# Side-chain swaps in a nanobody against a Streptomyces primase/polymerase domain protein

The target is a DNA primase/polymerase bifunctional N-terminal domain-containing protein from Streptomyces, possibly just one domain of it. The binder is a 113-residue nanobody.

Target sequence: MSPVPLAAARSADGSDWVPHHGTHRVTKVGVWWDIVRVSGELGIAALQALRQRTECPIGPVAADPDGFGGPRLYFFVPPGTADHWDVFGTTALGPAFYVVVPDAACVQPPGPHWAVSPDAGRILTCPRALREAVKAAMRFP

Starting nanobody: DVQLQASGGGSVQAGGSLRLSCVASQNLSSFFMFGWYRQVPGSQRERVALIAGDYTKYAGSVEGRFTISRDNAKNSIYLQMNNLKPEDSAVYYCRAINRYSYWGQGTQVTVSS

Structure prediction before any mutation:
């Protein structure tokens, strides 16, 4: 009975961090990107604020409707962002953490899914733009 | 295309109850979270209640009096409003959110003293 080497084989084989085979993948933060985790309410408002900015591309955003303490959005940002992130009420995750990366086909609930899918551009959200978007969203009651 | 149809508003005396309904044109499982909001003319729309999975959250002014719920079989989200007060008078809007935000057309609630 051979083991299913999904996580190990995918780590060993790939430079691609997006799973495509129908299962989500637990992935180490800090290799491809860092994460800024935001509450679902604030995260949606921040995403709207980012969409209104024409000068900055928007990187992948994962959503988890079932997070402990409420729904969460996960913004994918350049590695190293967590070292200098200082926005109160949000959490930056760096290399000490692992996160669930949704399968590419999961673009709606239930469970973890993409609010903004990673695509061929491999663009990540600029930390300065995200900081400004989150702060703008916090001023919205 | 997503459409939300809100209903159940009306006039009621203070202390009364109303139940608002919001029917979605798509399966509720396709949305990340839902909410009820209200607006008095000339003011910003304010959040009244949210639901996502088992998580609920309420504005402090309505906590203990209002209950948000969902029925996936009927593609419906509800707001049960008890012990209504004149300050609860507003147009109430439902909201459904996936990677986009969708709003219902609103339903008027009027609470008289």
């Amino acid at each position: 009975m051979s083991p299913v080497p999904l996580a190990a084989a995918r780590s060993a084989d790939g430079s691609d961090w997006v799973p495509h085979h129908g299962t989500h993948r637990v992935t180490k933060v800090g290799v491809w990107w860092d994460i800024v985790r935001v509450s679902g309410e604030l995260g949606i408002a921040a995403l709207q604020a980012l969409r209104q900015r024409t000068e900055c591309p928007i990187g992948p955003v994962a959503a988890d409707p079932d997070g402990f303490g409420g729904p969460r959005l996960y913004f994918f940002v350049p590695p190293g962002t967590a070292d200098h992130w200082d926005v109160f009420g949000t959490t930056a995750l760096g290399p000490a953490f692992y996160v669930v990366v949704p399968d590419a086909a999961c673009v709606q609930p239930p469970g973890p899914h993409w609010a903004v899918s990673p695509d061929a551009g491999r663009i990540l959200t600029c930390p300065r733009a995200l900081r400004e978007a989150v702060k703008a969203a916090m001023r919205f009651p | 295309d997503v459409q939300l149809q809100a209903s159940g508003g009306g006039s009621v005396q203070a202390g009364g109850s109303l139940r608002l309904s919001c029917v979605a044109s798509q399966n509720l499982s396709s949305f990340f979270m839902f909410g009820w909001y209200r607006q008095v003319p000339g003011s910003q729309r304010e959040r009244v209640a949210l639901i996502a999975g088992d998580y609920t959250k309420y504005a402090g002014s309505v906590e203990g009096r209002f209950t948000i719920s969902r029925d996936n079989a009927k593609n419906s989200i509800y707001l049960q409003m008890n012990n209504l007060k004149p300050e609860d008078s507003a147009v109430y809007y439902c909201r459904a959110i996936n990677r986009y935000s969708y709003w219902g057309q609103g339903t008027q609630v009027t609470v008289s003293s």

The target site combines helix residues (G40, E41, I44, L47, R51), strand residues (A63, L73, H113, A115, V116) and loop residues (P65, D66, G69, G70, P71, Q108, P109). Numbering runs sequentially along each chain, with no antibody scheme, and CDR1 to CDR3 are the nanobody's variable loops.

None of these nanobodies has been made or tested; all structures and outcomes are computed. Each trial applies one or more swaps to the incumbent, the best design so far.

## Trial 1: I to V at position 97

This swap shortens the binder's I97, in CDR3, by one carbon. The starting design has no reliable placement on the target, so its contacts are unknown. The mutation is predicted to spare affinity, and the incumbent stays. V97 rests against target I44, but that contact brings no clear advantage.

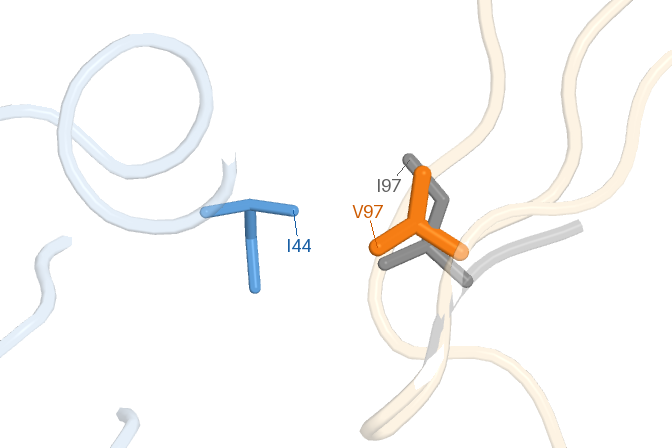
I to V at position 97 beside target I44, with the old side chain gray, the new one orange and target residues blue. Each close-up shows one of several predicted models, with close polar atoms joined by dashes; the discussion ignores those that don't recur across predictions.

## Trial 2: F to I at position 32

The binder's F32, in CDR1 and with no assignable partners, trades its ring for a branched chain. Predicted effect on target engagement: reduced relative to the incumbent. The variant's placement is also uncertain, so contacts cannot explain the loss.

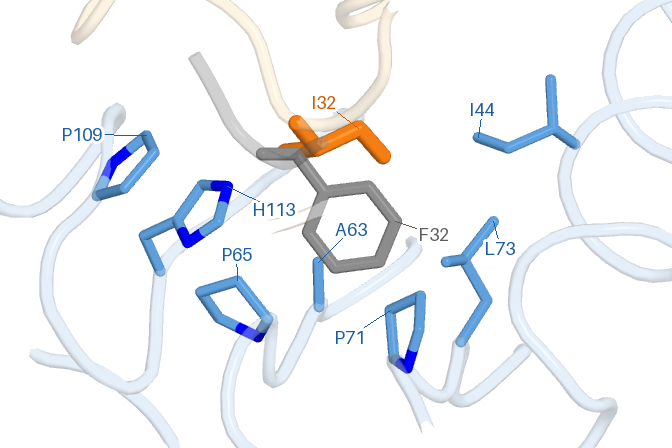
F to I at position 32, with target I44, A63, P65, P71, L73, P109 and H113.

## Trial 3: F to L at position 32 and L to A at position 50

The binder's F32 becomes aliphatic while L50, in CDR2, shrinks to a methyl group; neither has known contacts. So here's the deal with this variant: it is predicted to bind worse. No dependable pose emerges, and the blame cannot be divided between the swaps.

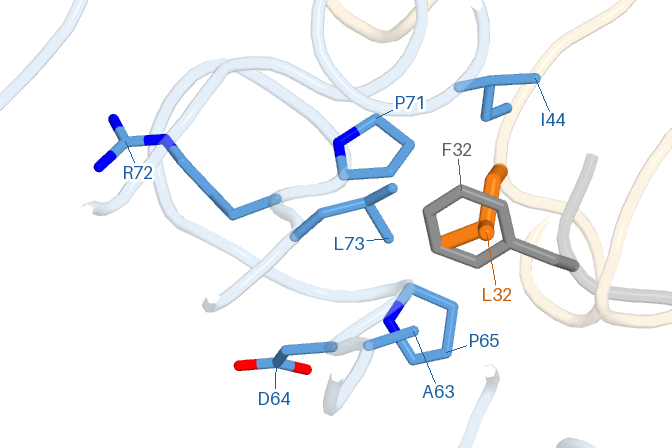
F to L at position 32, with target I44, A63, D64, P65, P71, R72 and L73.

## Trial 4: F to Y at position 32

The binder's F32, still without defined partners, keeps its ring and gains a hydroxyl. The mutation is predicted to compromise affinity, so the starting design remains the incumbent. A polar tip may be unwelcome here, though the pose is too uncertain to show why.

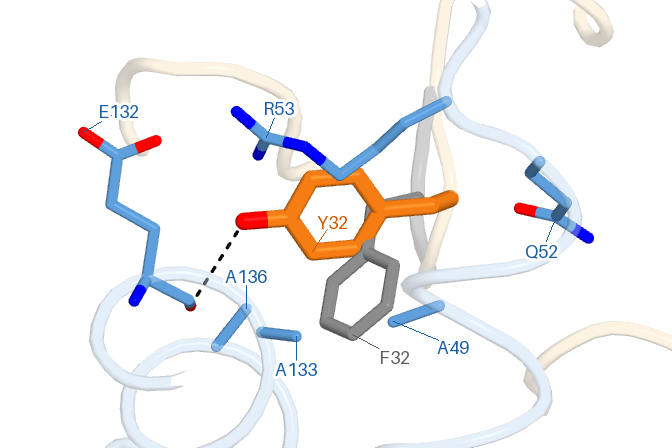
F to Y at position 32, with the old binder laid onto the new pose near target A49, Q52, R53, E132, A133 and A136.

## Trial 5: A to S at position 52

This swap adds a hydroxyl to the binder's A52, a CDR2 residue whose contacts are unresolved. Predicted target engagement improves, and the variant becomes the incumbent.

The nanobody now has a defined pose, in which S52 hydrogen-bonds to the backbone of target P65 and lies against target P71. Proline has no backbone NH, but its carbonyl can accept a hydrogen bond. A small donor such as serine plausibly uses it to anchor CDR2 without crowding the loop.

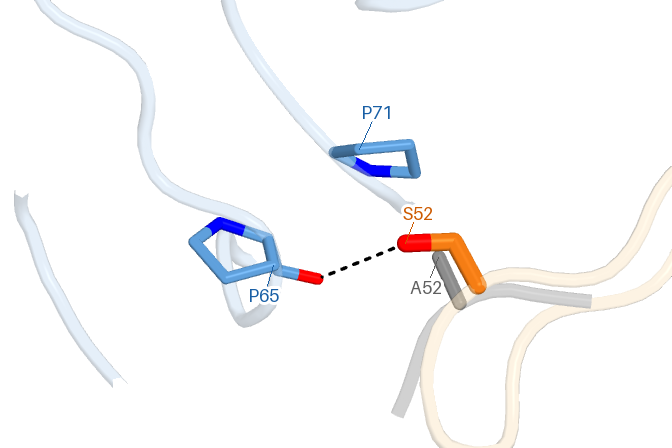
A to S at position 52, with target P65 and P71.

## Trial 6: L to Q at position 50

The binder's L50, which only grazes target E41, becomes a polar amide. This variant is predicted to bind far worse. It no longer settles into a credible pose. Leucine's faint contact does not explain so large a loss; perhaps its hydrophobic bulk supports the nanobody's binding face. A residue can matter while touching very little.

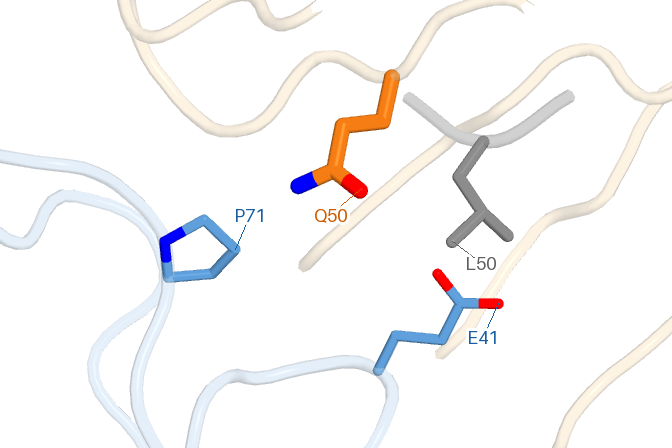
L to Q at position 50, with target E41 and P71.

## Trial 7: D to S at position 54 and R to S at position 99

The binder's D54, in CDR2, has no lasting target contact. Its R99, in CDR3, hydrogen-bonds through its backbone to target R51 and leans on target A115. Together the mutations are predicted to boost affinity greatly, and both join S52 in the incumbent.

S54 hydrogen-bonds to target D66 through backbone and side chain. S99 keeps arginine's contacts and adds a side-chain hydrogen bond to R51, while binder M33 gains packing against target P71. Each swap replaces a like charge near its partner, acid near D66 or base near R51, with a hydroxyl. Trading repulsion for hydrogen bonding is a likely explanation, although this trial cannot apportion the credit.

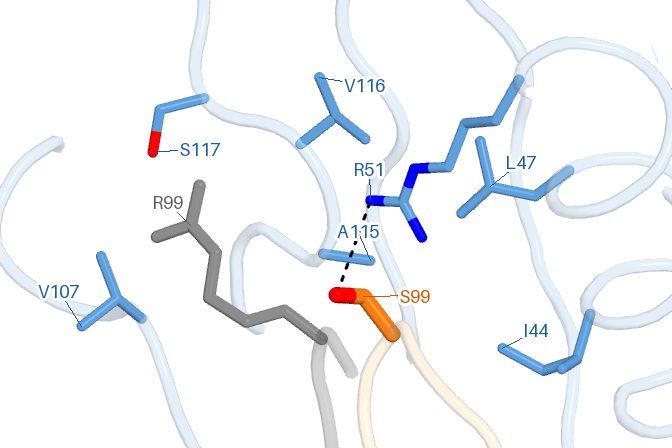
R to S at position 99, with target I44, L47, R51, V107, A115, V116 and S117.

## Trial 8: Y to K at position 100

The binder's Y100, in CDR3, lies against target R51 and is swapped for lysine. Modelled effect on target engagement: reduced relative to the incumbent. K100 finds no stable partner, and neighbouring S99 loses its side-chain bond to R51 and its packing with target A115. An aromatic ring can pair favorably with arginine's flat, charged end, whereas lysine is probably repelled.

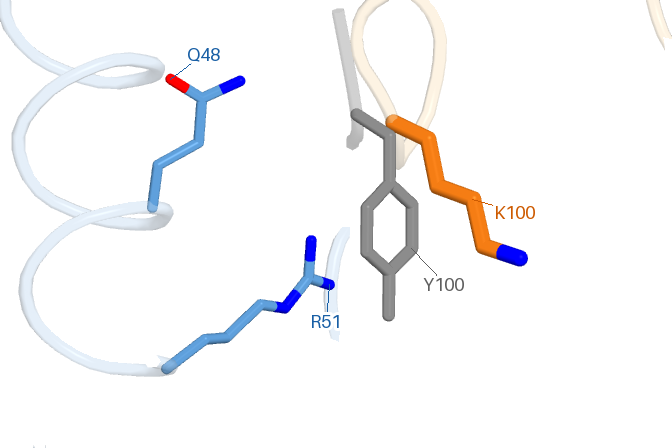
Y to K at position 100, with target Q48 and R51.

## Trial 9: S to N at position 29 and Y to G at position 100

The binder's S29, in CDR1, brushes target Q108 and P109, while Y100 rests on target R51. With both swapped, the variant is expected to bind worse.

N29 only skims that same loop, now including P110, and G100 hardly reaches target Q48 and R51. Binder S99 loses the same contacts as in the previous trial, and binder F32 parts from target H113. Removing the tyrosine ring is a plausible cause, but N29 may contribute.

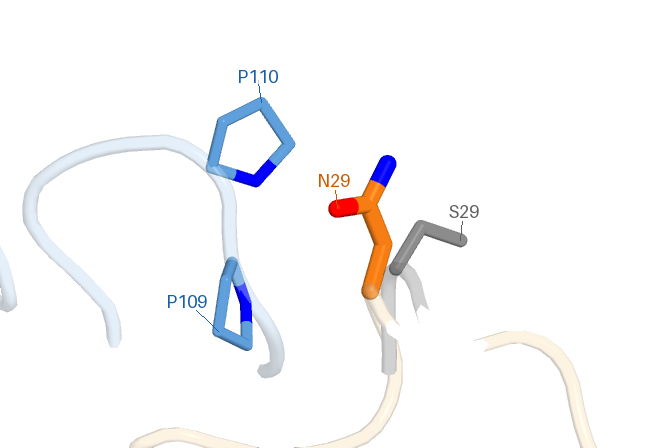
S to N at position 29, with target P109 and P110.

## Trial 10: S to G at position 99

This swap removes the side chain of binder S99, which hydrogen-bonds to target R51 and touches target A115. The mutation is predicted to weaken affinity.

G99 retains only the backbone bond to R51. Elsewhere, binder L50 gains packing with target E41, but binder Y37 loses its hydrogen bond to that residue. Serine therefore seems to contribute something of its own, beyond lacking arginine's charge.

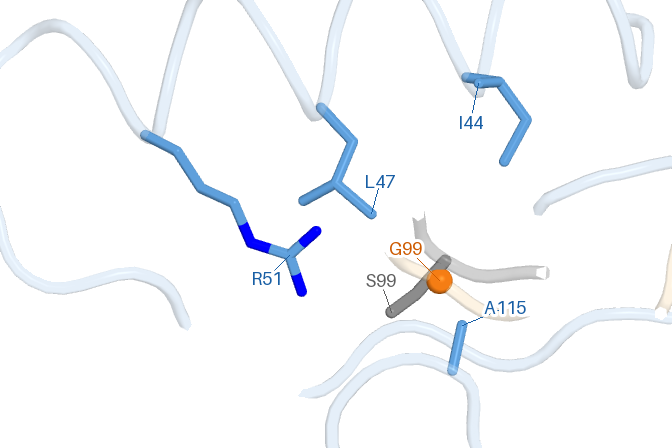
S to G at position 99, with target I44, L47, R51 and A115.

## Trial 11: S to I at position 30 and Y to I at position 100

Isoleucine replaces both binder S30, a CDR1 residue lightly touching target Q108 and P109, and binder Y100, the partner of target R51. Computed target engagement falls relative to the incumbent.

I30 packs against Q108, but I100 only grazes target Q48 and R51. Binder L50 gains packing with target E41, and binder S101 hydrogen-bonds to Q48. Against that, binder F32 loses target H113, and binder M33 loses target G40 and P71. The swaps are not separated, but the result again fits a preference for a ring at position 100.

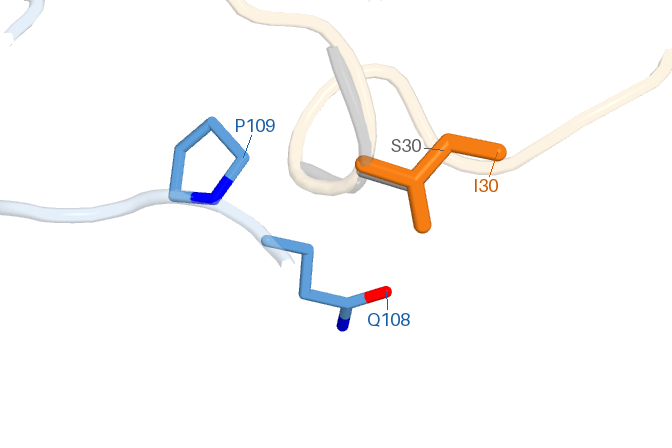
S to I at position 30, with target Q108 and P109.

## Trial 12: F to W at position 32

The binder's F32 now sits in a largely nonpolar pocket formed by target G40, I44, A63, D64, P65, P71, L73 and H113. With tryptophan there, the variant is predicted to bind about the same, and the incumbent keeps F32.

W32 holds all those contacts and reaches target P109, while binder S54 loses its side-chain bond to target D66. Gain and loss may cancel. The pocket appears to suit a large hydrophobic ring, though the earlier swaps here were made without a reliable pose.

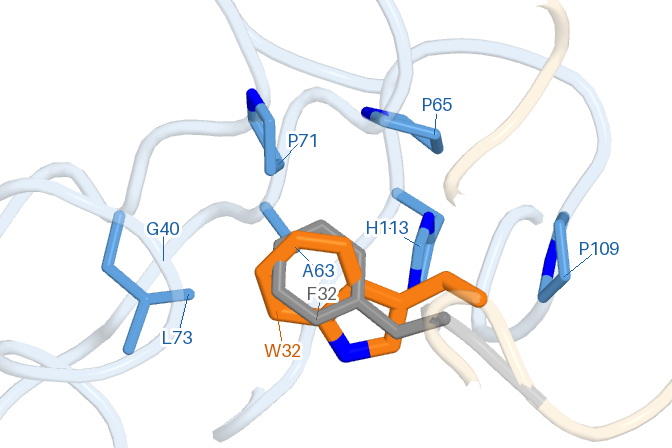
F to W at position 32, with target G40, A63, P65, P71, L73, P109 and H113.

## Trial 13: S to I at position 101

The binder's S101, in CDR3, just reaches target Q48 and is swapped for a larger, hydrophobic residue. The mutation is predicted to leave affinity about unchanged and is not kept. I101 packs against target I44, and binder L50 against target E41. These added contacts bring no evident benefit, for reasons the pose does not reveal.

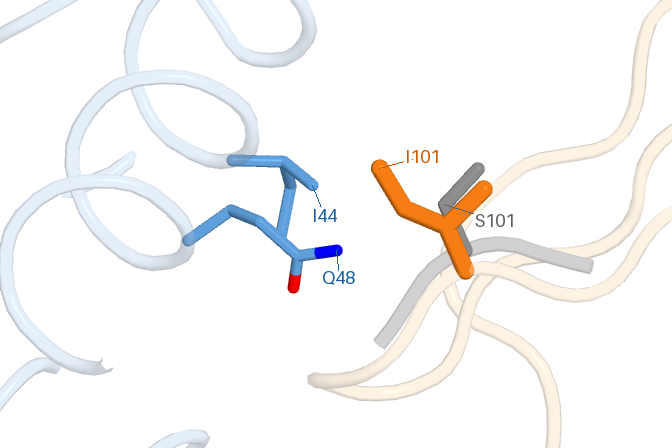
S to I at position 101, with target I44 and Q48.

## Trial 14: S to Q at position 99

A longer polar side chain replaces binder S99, which bonds to target R51 and sits against target A115. Predicted effect on target engagement: reduced relative to the incumbent.

Q99 keeps the backbone bond and packs against both residues, but makes no side-chain hydrogen bond to R51. Binder F32 also loses target H113. Glycine lacks the polar group and glutamine probably carries it too far out, which suggests that serine's length matters.

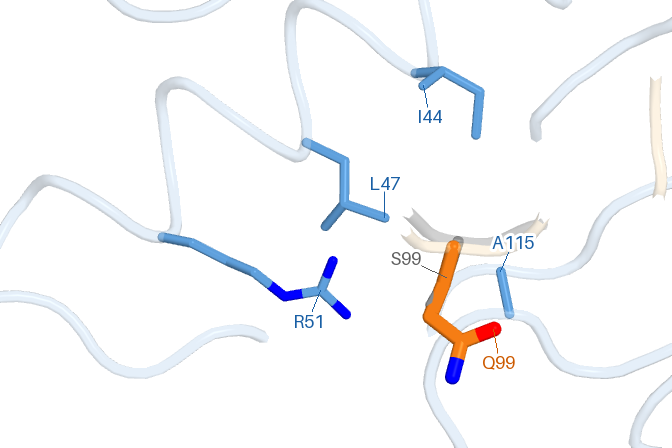
S to Q at position 99, with target I44, L47, R51 and A115.

## Trial 15: I to A at position 97

The binder's I97, which presses against target I44, is cut back to a methyl group. So here's the deal with this variant: it is predicted to bind better, and it becomes the incumbent.

A97 still contacts I44. Binder L50 now packs against target E41 and P71, while binder M33 gives up P71. Less bulk may let the surfaces settle together more comfortably. Valine's neutral result could reflect its smaller trim, or the different design in which it was tried.

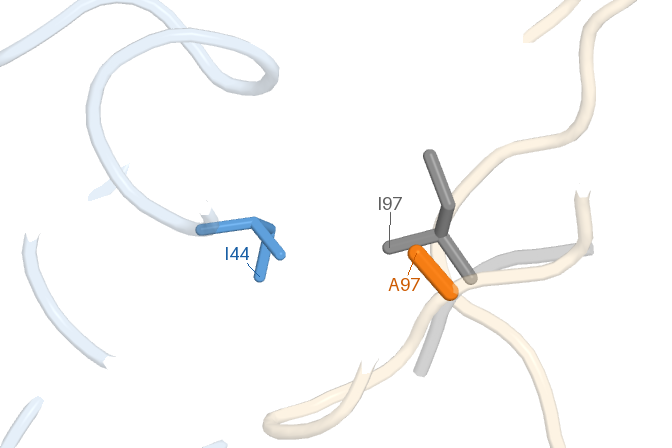
I to A at position 97, with target I44.

## The resulting design

The best design carries A to S at position 52, D to S at position 54, I to A at position 97 and R to S at position 99. It is predicted to bind far better than the start, with a confidently modelled interface.

Final nanobody: DVQLQASGGGSVQAGGSLRLSCVASQNLSSFFMFGWYRQVPGSQRERVALISGSYTKYAGSVEGRFTISRDNAKNSIYLQMNNLKPEDSAVYYCRAANSYSYWGQGTQVTVSS

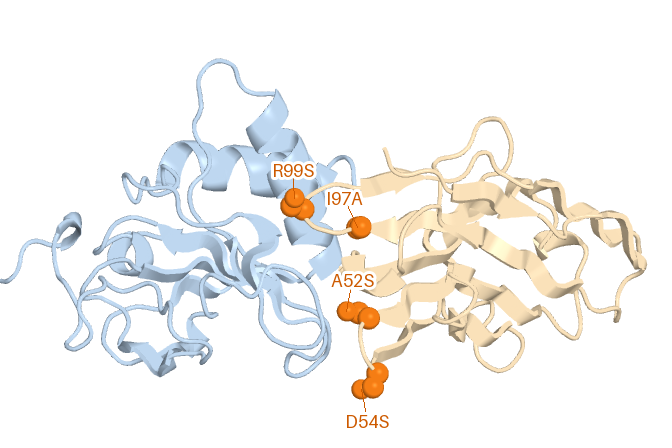
The whole final complex, with the target pale blue, the binder pale orange and side chains that differ from the start as orange spheres.

## What this target wants from a binder

The predictions favor a hydrophobic aromatic ring, F or W, at binder position 32, in the pocket around target I44, P65, P71 and L73. They favor alanine at 97 against I44, and leucine at 50 against target E41 and P71.

At the polar contacts they favor serines: binder S52 for the backbone of target P65, S54 for target D66 (a swap never tried alone) and S99 for target R51, with binder Y100 packed against that same arginine.

Several unvaried binder residues also carry the modelled interface. Framework Y37 and R47 meet target E41 through a hydrogen bond and a salt bridge, respectively. M33 touches target G40 and E41, and Y55 covers target G69 to P71.

The predictions argue against like charges near target D66 or R51. On the binder, they disfavor aliphatic residues or tyrosine at 32, glutamine at 50, glycine or glutamine at 99, and loss of the ring at 100.